The target is a bacterial single-stranded DNA-binding protein.

Target sequence: MYQQITLAGYLGRDPEMRYTPKGDAVTDFSVATSRKDDTIWFKVNVWGSQAEACNQYLKKGSKVLVVGRLLAGPDGNPITFTRKDGTTGSSFEVSAYEVKFLDSKQESQEISF

Starting binder sequence: SEESEEEEELFLEAMTTLRKGIRAFIKENGLEGASSVEVLKAFVKKIKEDPELKKAIKILLKVMDGDNQKMVNFMLDQIEDILQ

In silico complex, binder last:
């Protein structure tokens, strides 16, 4: 049996890195992607040397391509959590196999925001 | 963290507002066959007239560290995706 998620999108905030008690690096970040008018967040977990690279090079507004596996909760449904107000949230979470840092194409247009 | 989650929610809301605005603008102006650059040039004028779009752009520009070129590239990416 096999499943894989490939997604491309943008970080809305800086990555967060931590080390496990065993000393393994893990970096978490969220990627915003879209389907038509809907914007979708994926929470991405990256381990080991790639975790360190993600934490070093990625920042809010970075564009990435992620290849990984969808994570499920114990019951085979989306991962859930309890918010501070007591309500239940859920998360689309991916354990990354590969993260590619995407360079933005430079446009020569003089448009100001 | 709590601050980070609020930042993500604002980004998500701003992206949704932006993409709905671009899609409506393309339809209203018959720009389905235009290039992404042509759409962006015209859409910038719409942003200046629309307080909701202005607010979304301010949030997104802050995510891009105020980098205008990065914001242009981001906008073209959204438009290209919508024109597909």
């Amino acid at each position: 049996m096999y499943q894989q998620i490939t997604l491309a999108g943008y970080l809305g905030r800086d990555p967060e890195m931590r080390y496990t008690p065993k000393g393994d690096a893990v970096t978490d970040f969220s990627v915003a992607t879209s389907r038509k008018d809907d914007t979708i967040w994926f929470k991405v977990n990256v381990w080991g040397s790639q975790a360190e690279a993600c934490n070093q090079y990625l920042k809010k507004g970075s564009k990435v391509l992620v290849v990984g596996r969808l994570l499920a909760g114990p019951d085979g449904n989306p991962i859930t959590f309890t918010r501070k107000d007591g309500t239940t949230g859920s998360s689309f979470e991916v354990s990354a196999y590969e993260v590619k840092f995407l360079d933005s194409k430079q446009e020569s247009q003089e448009i100001s925001f | 963290s709590e601050e980070s989650e609020e930042e993500e929610e604002l980004f998500l809301e701003a992206m949704t507002t932006l993409r709905k605005g671009i899609r409506a603008f393309i339809k209203e102006n018959g720009l389905e066959g235009a290039s992404s650059v042509e759409v962006l040039k015209a859409f910038v004028k719409k942003i200046k007239e629309d307080p909701e779009l202005k607010k979304a752009i301010k949030i997104l520009l802050k995510v891009m560290d105020g980098d205008n070129q990065k914001m242009v590239n981001f906008m073209l990416d959204q438009i290209e995706d919508i024109l597909q």

All structures and effects on binding described here are computed predictions, not laboratory measurements.

The first candidate makes the substitutions R19E, L40H and I57K in the starting binder, and predicted affinity falls sharply. Originally, R19 on binder helix 1 hydrogen-bonds to target S34 and the K36 backbone, while L40 on helix 2 and I57 on helix 3 rest against target F113. The variant cannot be placed reliably. Charge reversal and added polarity around an aromatic ring are both plausible causes. The starting design remains the current lead.

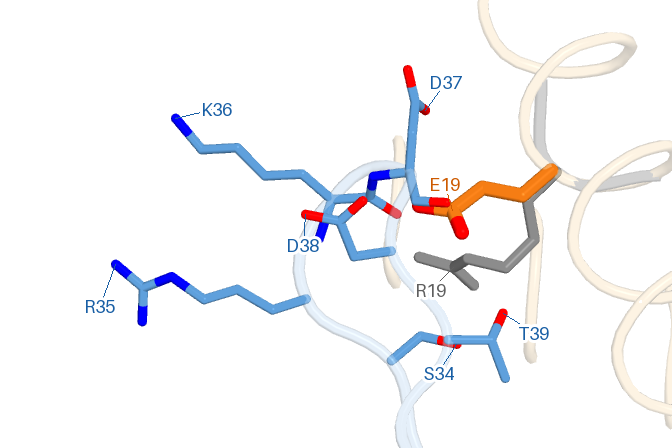
R19E overlaid on the earlier pose near target S34, K36 and D37, with the old side chain gray, the new one orange and target residues blue. In every panel, a dashed line is a polar contact in that particular model; the discussion ignores those that don't recur across predictions.

With E5K, L12F and L60I, predicted binding is stronger, and all three carry forward. On helix 1, F12 lies against target T39 and W41 as the leucine did, and binder M15 gains target A32, although binder F11 loses W41. Positions 5 and 60 make no lasting contact before or after. The larger ring may suit the flat tryptophan surface, but its effect is not isolated.

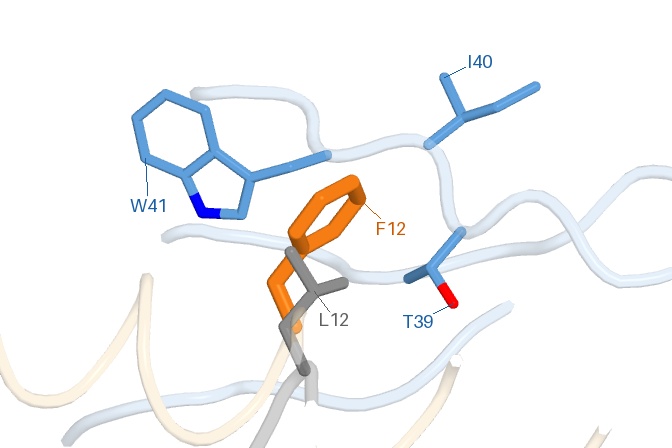
L12F beside target T39, I40 and W41.

Combining R23E, V63A and M75Y has a strongly negative predicted effect. In the current lead, binder R23 forms a salt bridge with target D37, V63 touches target K60, and M75 meets target F113. No dependable complex emerges for the variant. Glutamate could repel D37, alanine offers less packing surface, and tyrosine may crowd F113.

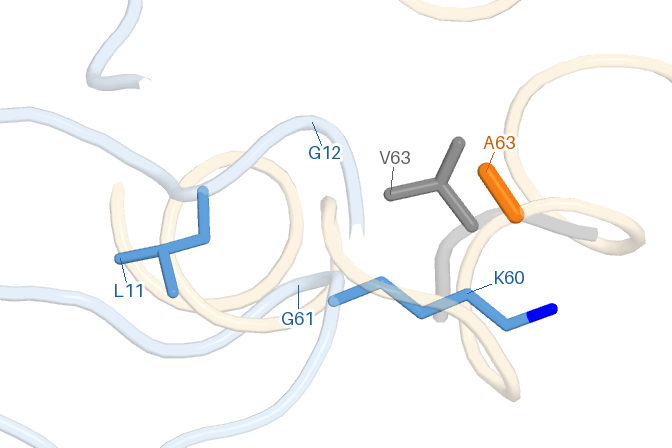
V63A overlaid on the earlier pose near target G12, K60 and G61.

Next come K70L and D77Y on helix 4, and predicted binding is much weaker. Binder K70 sits near the like-charged target K59, whereas D77 hydrogen-bonds to target Y10 and pairs with target K63. The new arrangement is uncertain, but losing the aspartate's interactions may outweigh any relief from repulsion.

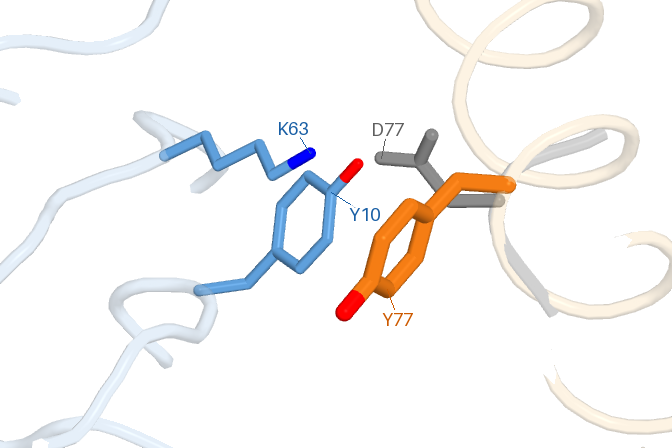
D77Y overlaid on the earlier pose beside target Y10 and K63.

For E2D with K70Y, predicted affinity falls. Binder D2 makes a salt bridge to target K84 that E2 lacks in the current lead, and Y70 replaces the lysine near target K59 with a ring that packs on target G61 and hydrogen-bonds to its backbone. Elsewhere, binder M15 loses target T39 and binder M64 loses target Y10, so the new contacts may come at the expense of more useful packing.

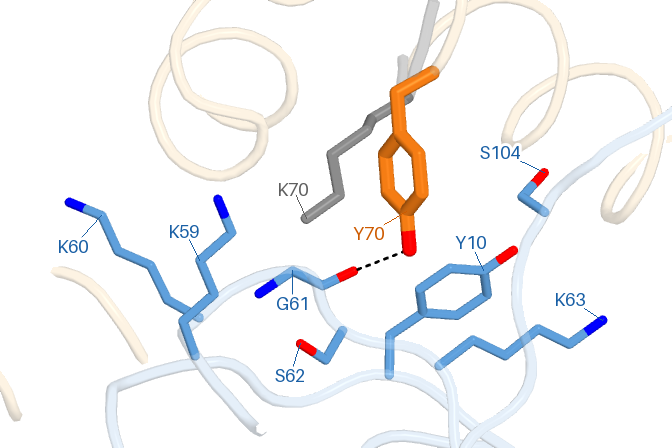
K70Y near target Y10, K59 and G61.

A candidate carrying V37T, N73D, M75F and Q78M gives weaker predicted binding. On helix 2, T37 only grazes target Q109, where valine packed. On helix 4, F75 keeps target F113, position 73 stays marginal, and M78 loses a faint contact with target Y10. These modest changes point to no clear cause.

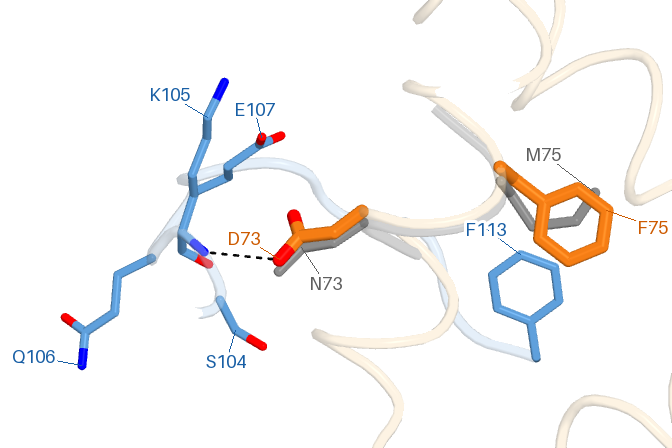
N73D and M75F with target S104, K105 and F113.

When E2D, E8Y, E9D and M71E are combined, predicted affinity falls steeply. In the current lead, binder E8 and E9 form salt bridges with target R13 and R83 respectively, M71 lies against target F113, and E2 has no stable partner. The variant has no trustworthy placement. Removing the charge that complements R13 and putting one beside F113 are both likely liabilities.

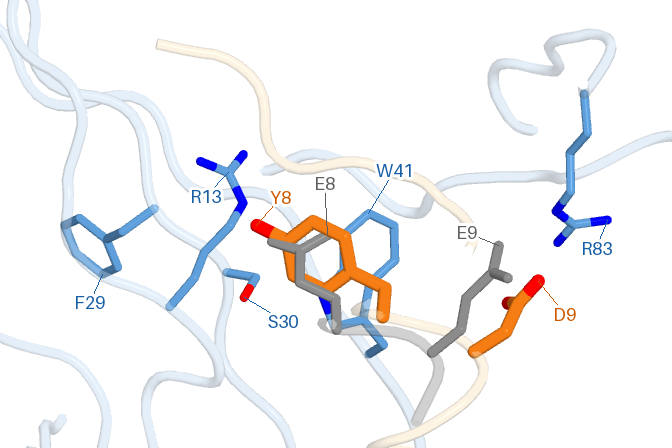
E8Y and E9D overlaid on the earlier pose near target R13, S30, W41 and R83.

The predicted effect of F11V, M15L, V63W and V72F is negative. On helix 1, V11 no longer reaches target Y10 and G12, and L15 keeps only a light touch on target T39. Binder W63 trades target K60 for G12 and G61, and F72 adds target I111, but binder M64 loses its packing. Added bulk elsewhere apparently fails to make up for these losses.

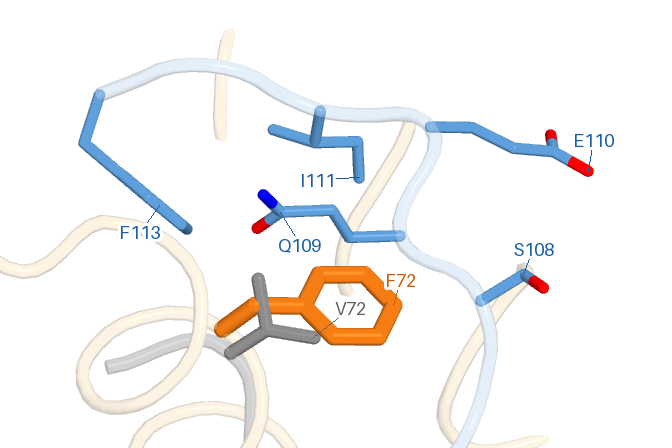
V72F among target Q109, I111 and F113.

With K20Q, V63Q and N68W, predicted binding is far weaker. Binder N68 hydrogen-bonds to the backbone of target I111 and F113, whereas W68 offers only packing, against S112 and F113. Binder Q20 loses target D37, while Q63 gains hydrogen bonds to the target backbone at L11 and G12. One reading is that the target's C-terminal tail needs its backbone held as well as its side chains covered.

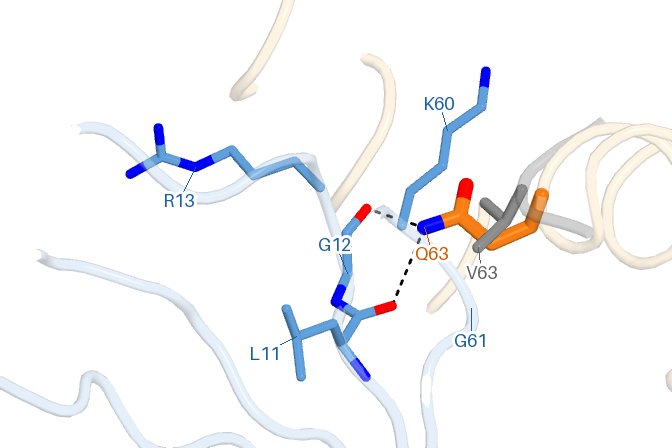
V63Q beside target L11, G12 and K60.

Pairing S4N with F12V makes predicted affinity fall. Binder N4 engages target R13 more closely than serine and hydrogen-bonds to target E16. V12 still meets target T39 and W41, but binder M15 loses target A32. Valine probably fills this site less well than phenylalanine, even with the same partners.

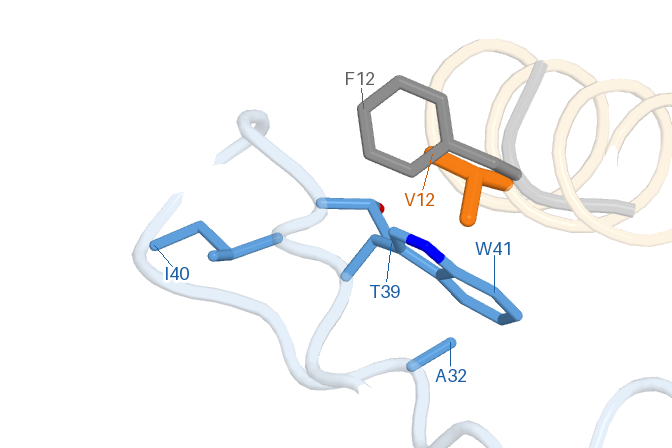
F12V beside target A32, T39 and W41.

The next candidate carries M15I, E52V, E80K and L83K. Predicted affinity rises, making it the current lead. On helix 4, K80 forms a salt bridge with target E107, where glutamate had no steady partner. Binder I15 only brushes target A32 and T39, which methionine packed against, and positions 52 and 83 stay off the interface. Binder E7 also gains a salt bridge with target K60. Better charge pairing may explain the gain, though no substitution is tested alone.

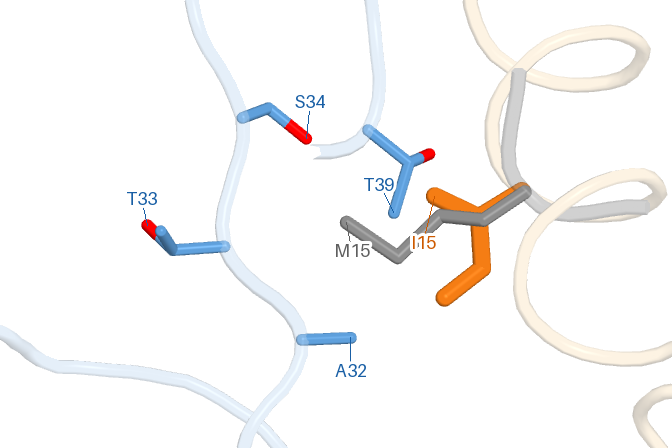
M15I near target A32, S34 and T39.

On helix 3, I59N and L61M have a positive predicted effect, and both join the current lead. Binder M61 packs against target F113, which leucine scarcely reached, while position 59 has no persistent contact in either form. Binder V63 gains target G12, and E8 loses its hydrogen bond to target S30. The longer, flexible methionine plausibly completes the pocket around F113.

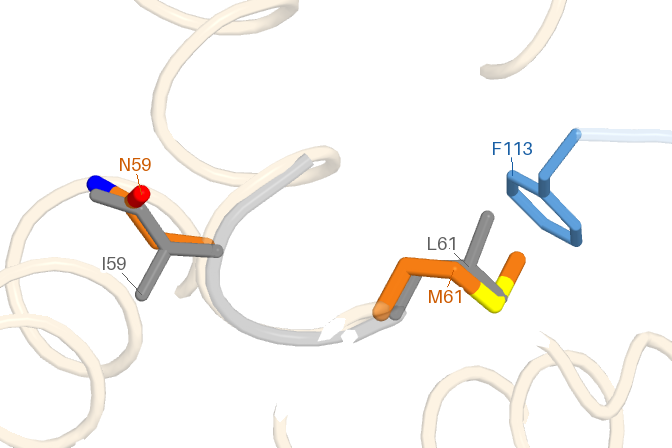
L61M and I59N with target F113.

After F11E, K41F and K62R, predicted binding is much weaker. In the current lead, binder F11 covers target Y10 and G12, K41 rests on target I111, and K62 skims target K60. The variant's pose is unresolved, but swapping an interface ring for a carboxylate, which is costly to bury, is a likely contributor.

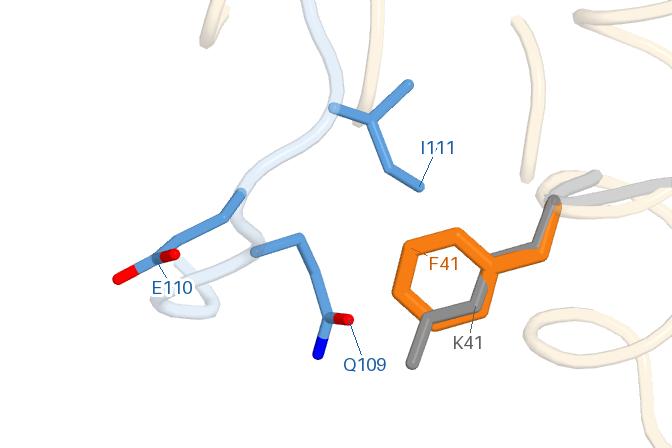
K41F overlaid on the earlier pose near target Q109, E110 and I111.

The helix 3 substitutions I57M and V63L bring a large fall in predicted affinity. Binder M57 packs more closely on target F113, and L63 adds target G61 to valine's G12 and K60. Binder S4 loses target R13, while E8 regains target S30. These contacts do not explain so large a drop.

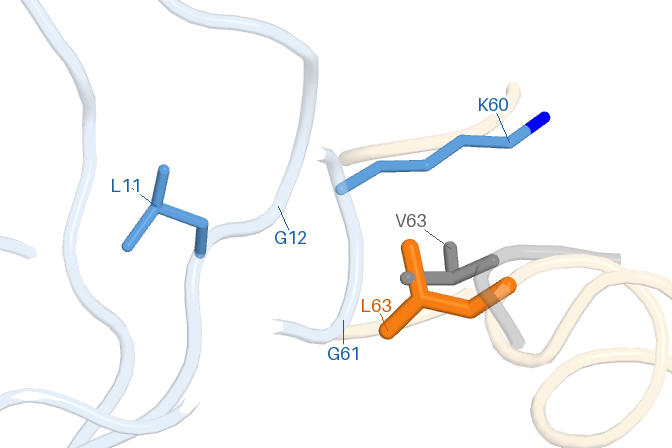
V63L beside target G12, K60 and G61.

For F12L, R23E and K62Q, the predicted effect is strongly negative. Binder E23 puts a negative charge beside target D37, where arginine made a salt bridge, and binder T16 loses hydrogen bonding with target T39. L12 keeps the ring's packing partners but not its backbone hydrogen bond to T39, and position 62 remains peripheral. Repulsion from D37 may loosen this stretch of helix 1.

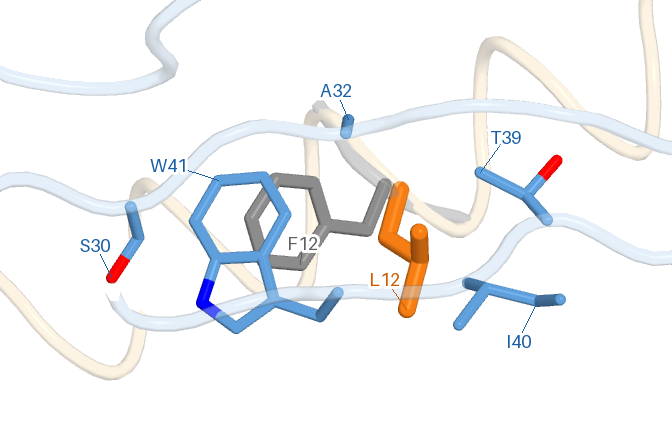
F12L beside target A32, T39 and W41.

With R19Q and K62M, predicted affinity falls sharply. Binder R19 packs on target S34 and D37 and hydrogen-bonds to the K36 backbone, while the shorter, neutral Q19 only hydrogen-bonds to S34. Binder F12 also loses target T39. Since position 62 just grazes target K60 either way, the missing arginine is the likelier cause.

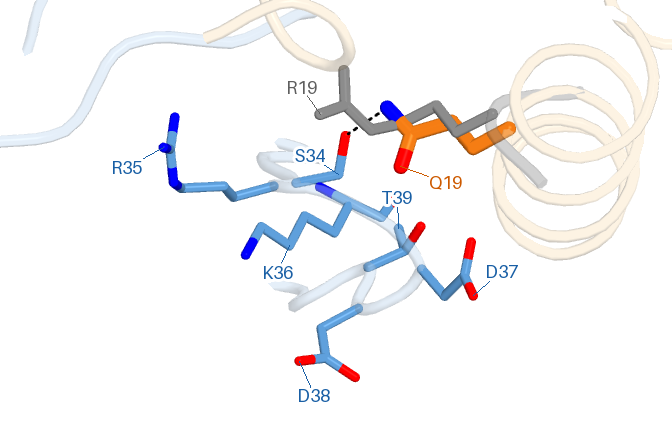
R19Q near target S34, K36 and D37.

On helix 2, K41E and E49Q leave predicted binding about the same, and neither is kept. Binder E41 lies on target I111 as lysine did, and position 49 remains without a partner, although binder M61 loses target F113. The I111 contact seems to depend on the side chain's carbon stem more than its charge.

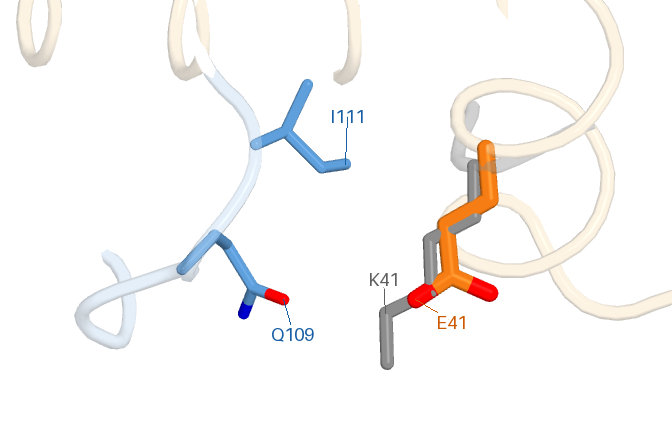
K41E beside target Q109 and I111.

When K41E is paired with I57V, predicted affinity is essentially unchanged, and the current lead stands. Binder E41 again keeps target I111, and V57 packs on target F113, which isoleucine touched lightly. Closer contact at position 57 brings no evident benefit.

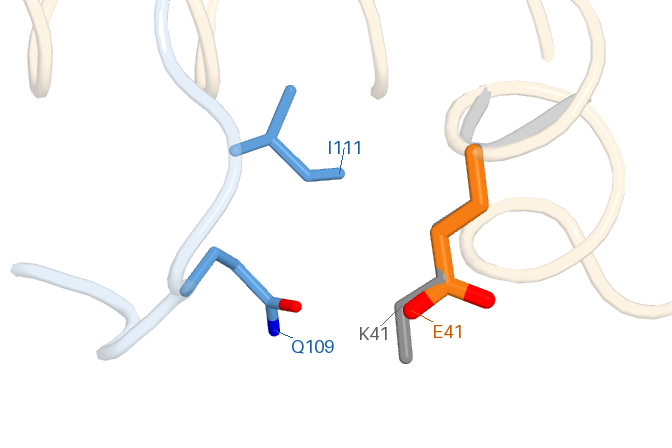
K41E with target Q109 and I111.

The helix 4 substitutions N68V, Q69S and Q78I give weaker predicted binding. The side chain of V68 cannot make asparagine's hydrogen bonds to the backbone of target I111 and F113. Binder S69 loses glutamine's packing on target Q106 and its bond to the E107 backbone, and I78 loses a slight contact with target Y10. As with N68W, a looser hold on the tail's backbone is a reasonable explanation.

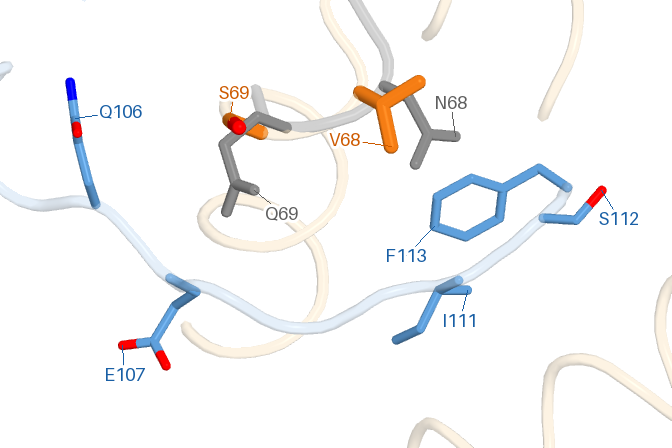
N68V and Q69S near target Q106, E107, I111 and F113.

The best design overall carries E5K, L12F, M15I, E52V, I59N, L60I, L61M, E80K and L83K, and its predicted binding is much stronger than that of the starting design.

Final binder sequence: SEESKEEEELFFEAITTLRKGIRAFIKENGLEGASSVEVLKAFVKKIKEDPVLKKAIKNIMKVMDGDNQKMVNFMLDQIKDIKQ

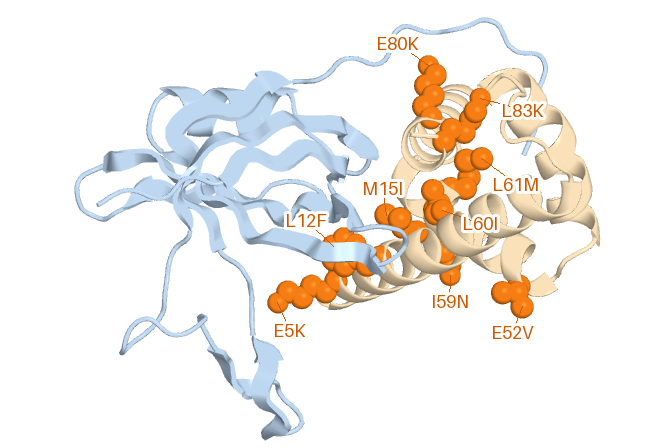
The final complex, with the target pale blue, the binder pale orange and side chains that differ from the start as orange spheres.

The predictions favor aromatic side chains on binder helix 1, with F11 against target Y10 and G12, and F12 against target A32, T39 and W41. Around them they favor complementary charges: binder E8 facing target R13, and the long, positive R19 and R23 reaching target S34 to D37. On helix 4, the preferred design pairs D77 with target Y10 and K63, and a lysine at position 80 may help near target E107.

At the target's tail, the predictions favor a nonpolar pocket for F113, lined by binder L40, V44, M61, M71, V72 and M75, with the amides of binder N68 and Q69 holding the tail's backbone. Binder position 41 accepts either lysine or glutamate. Position 63 is best left as valine, since every candidate changing it has weaker predicted binding.

Because the substitutions come in groups, these preferences are inferences. On that basis, the predictions argue against shrinking the helix 1 aromatics, replacing its arginines, placing charges in the F113 pocket, or trading hydrogen bonds to the target backbone for nonpolar contact.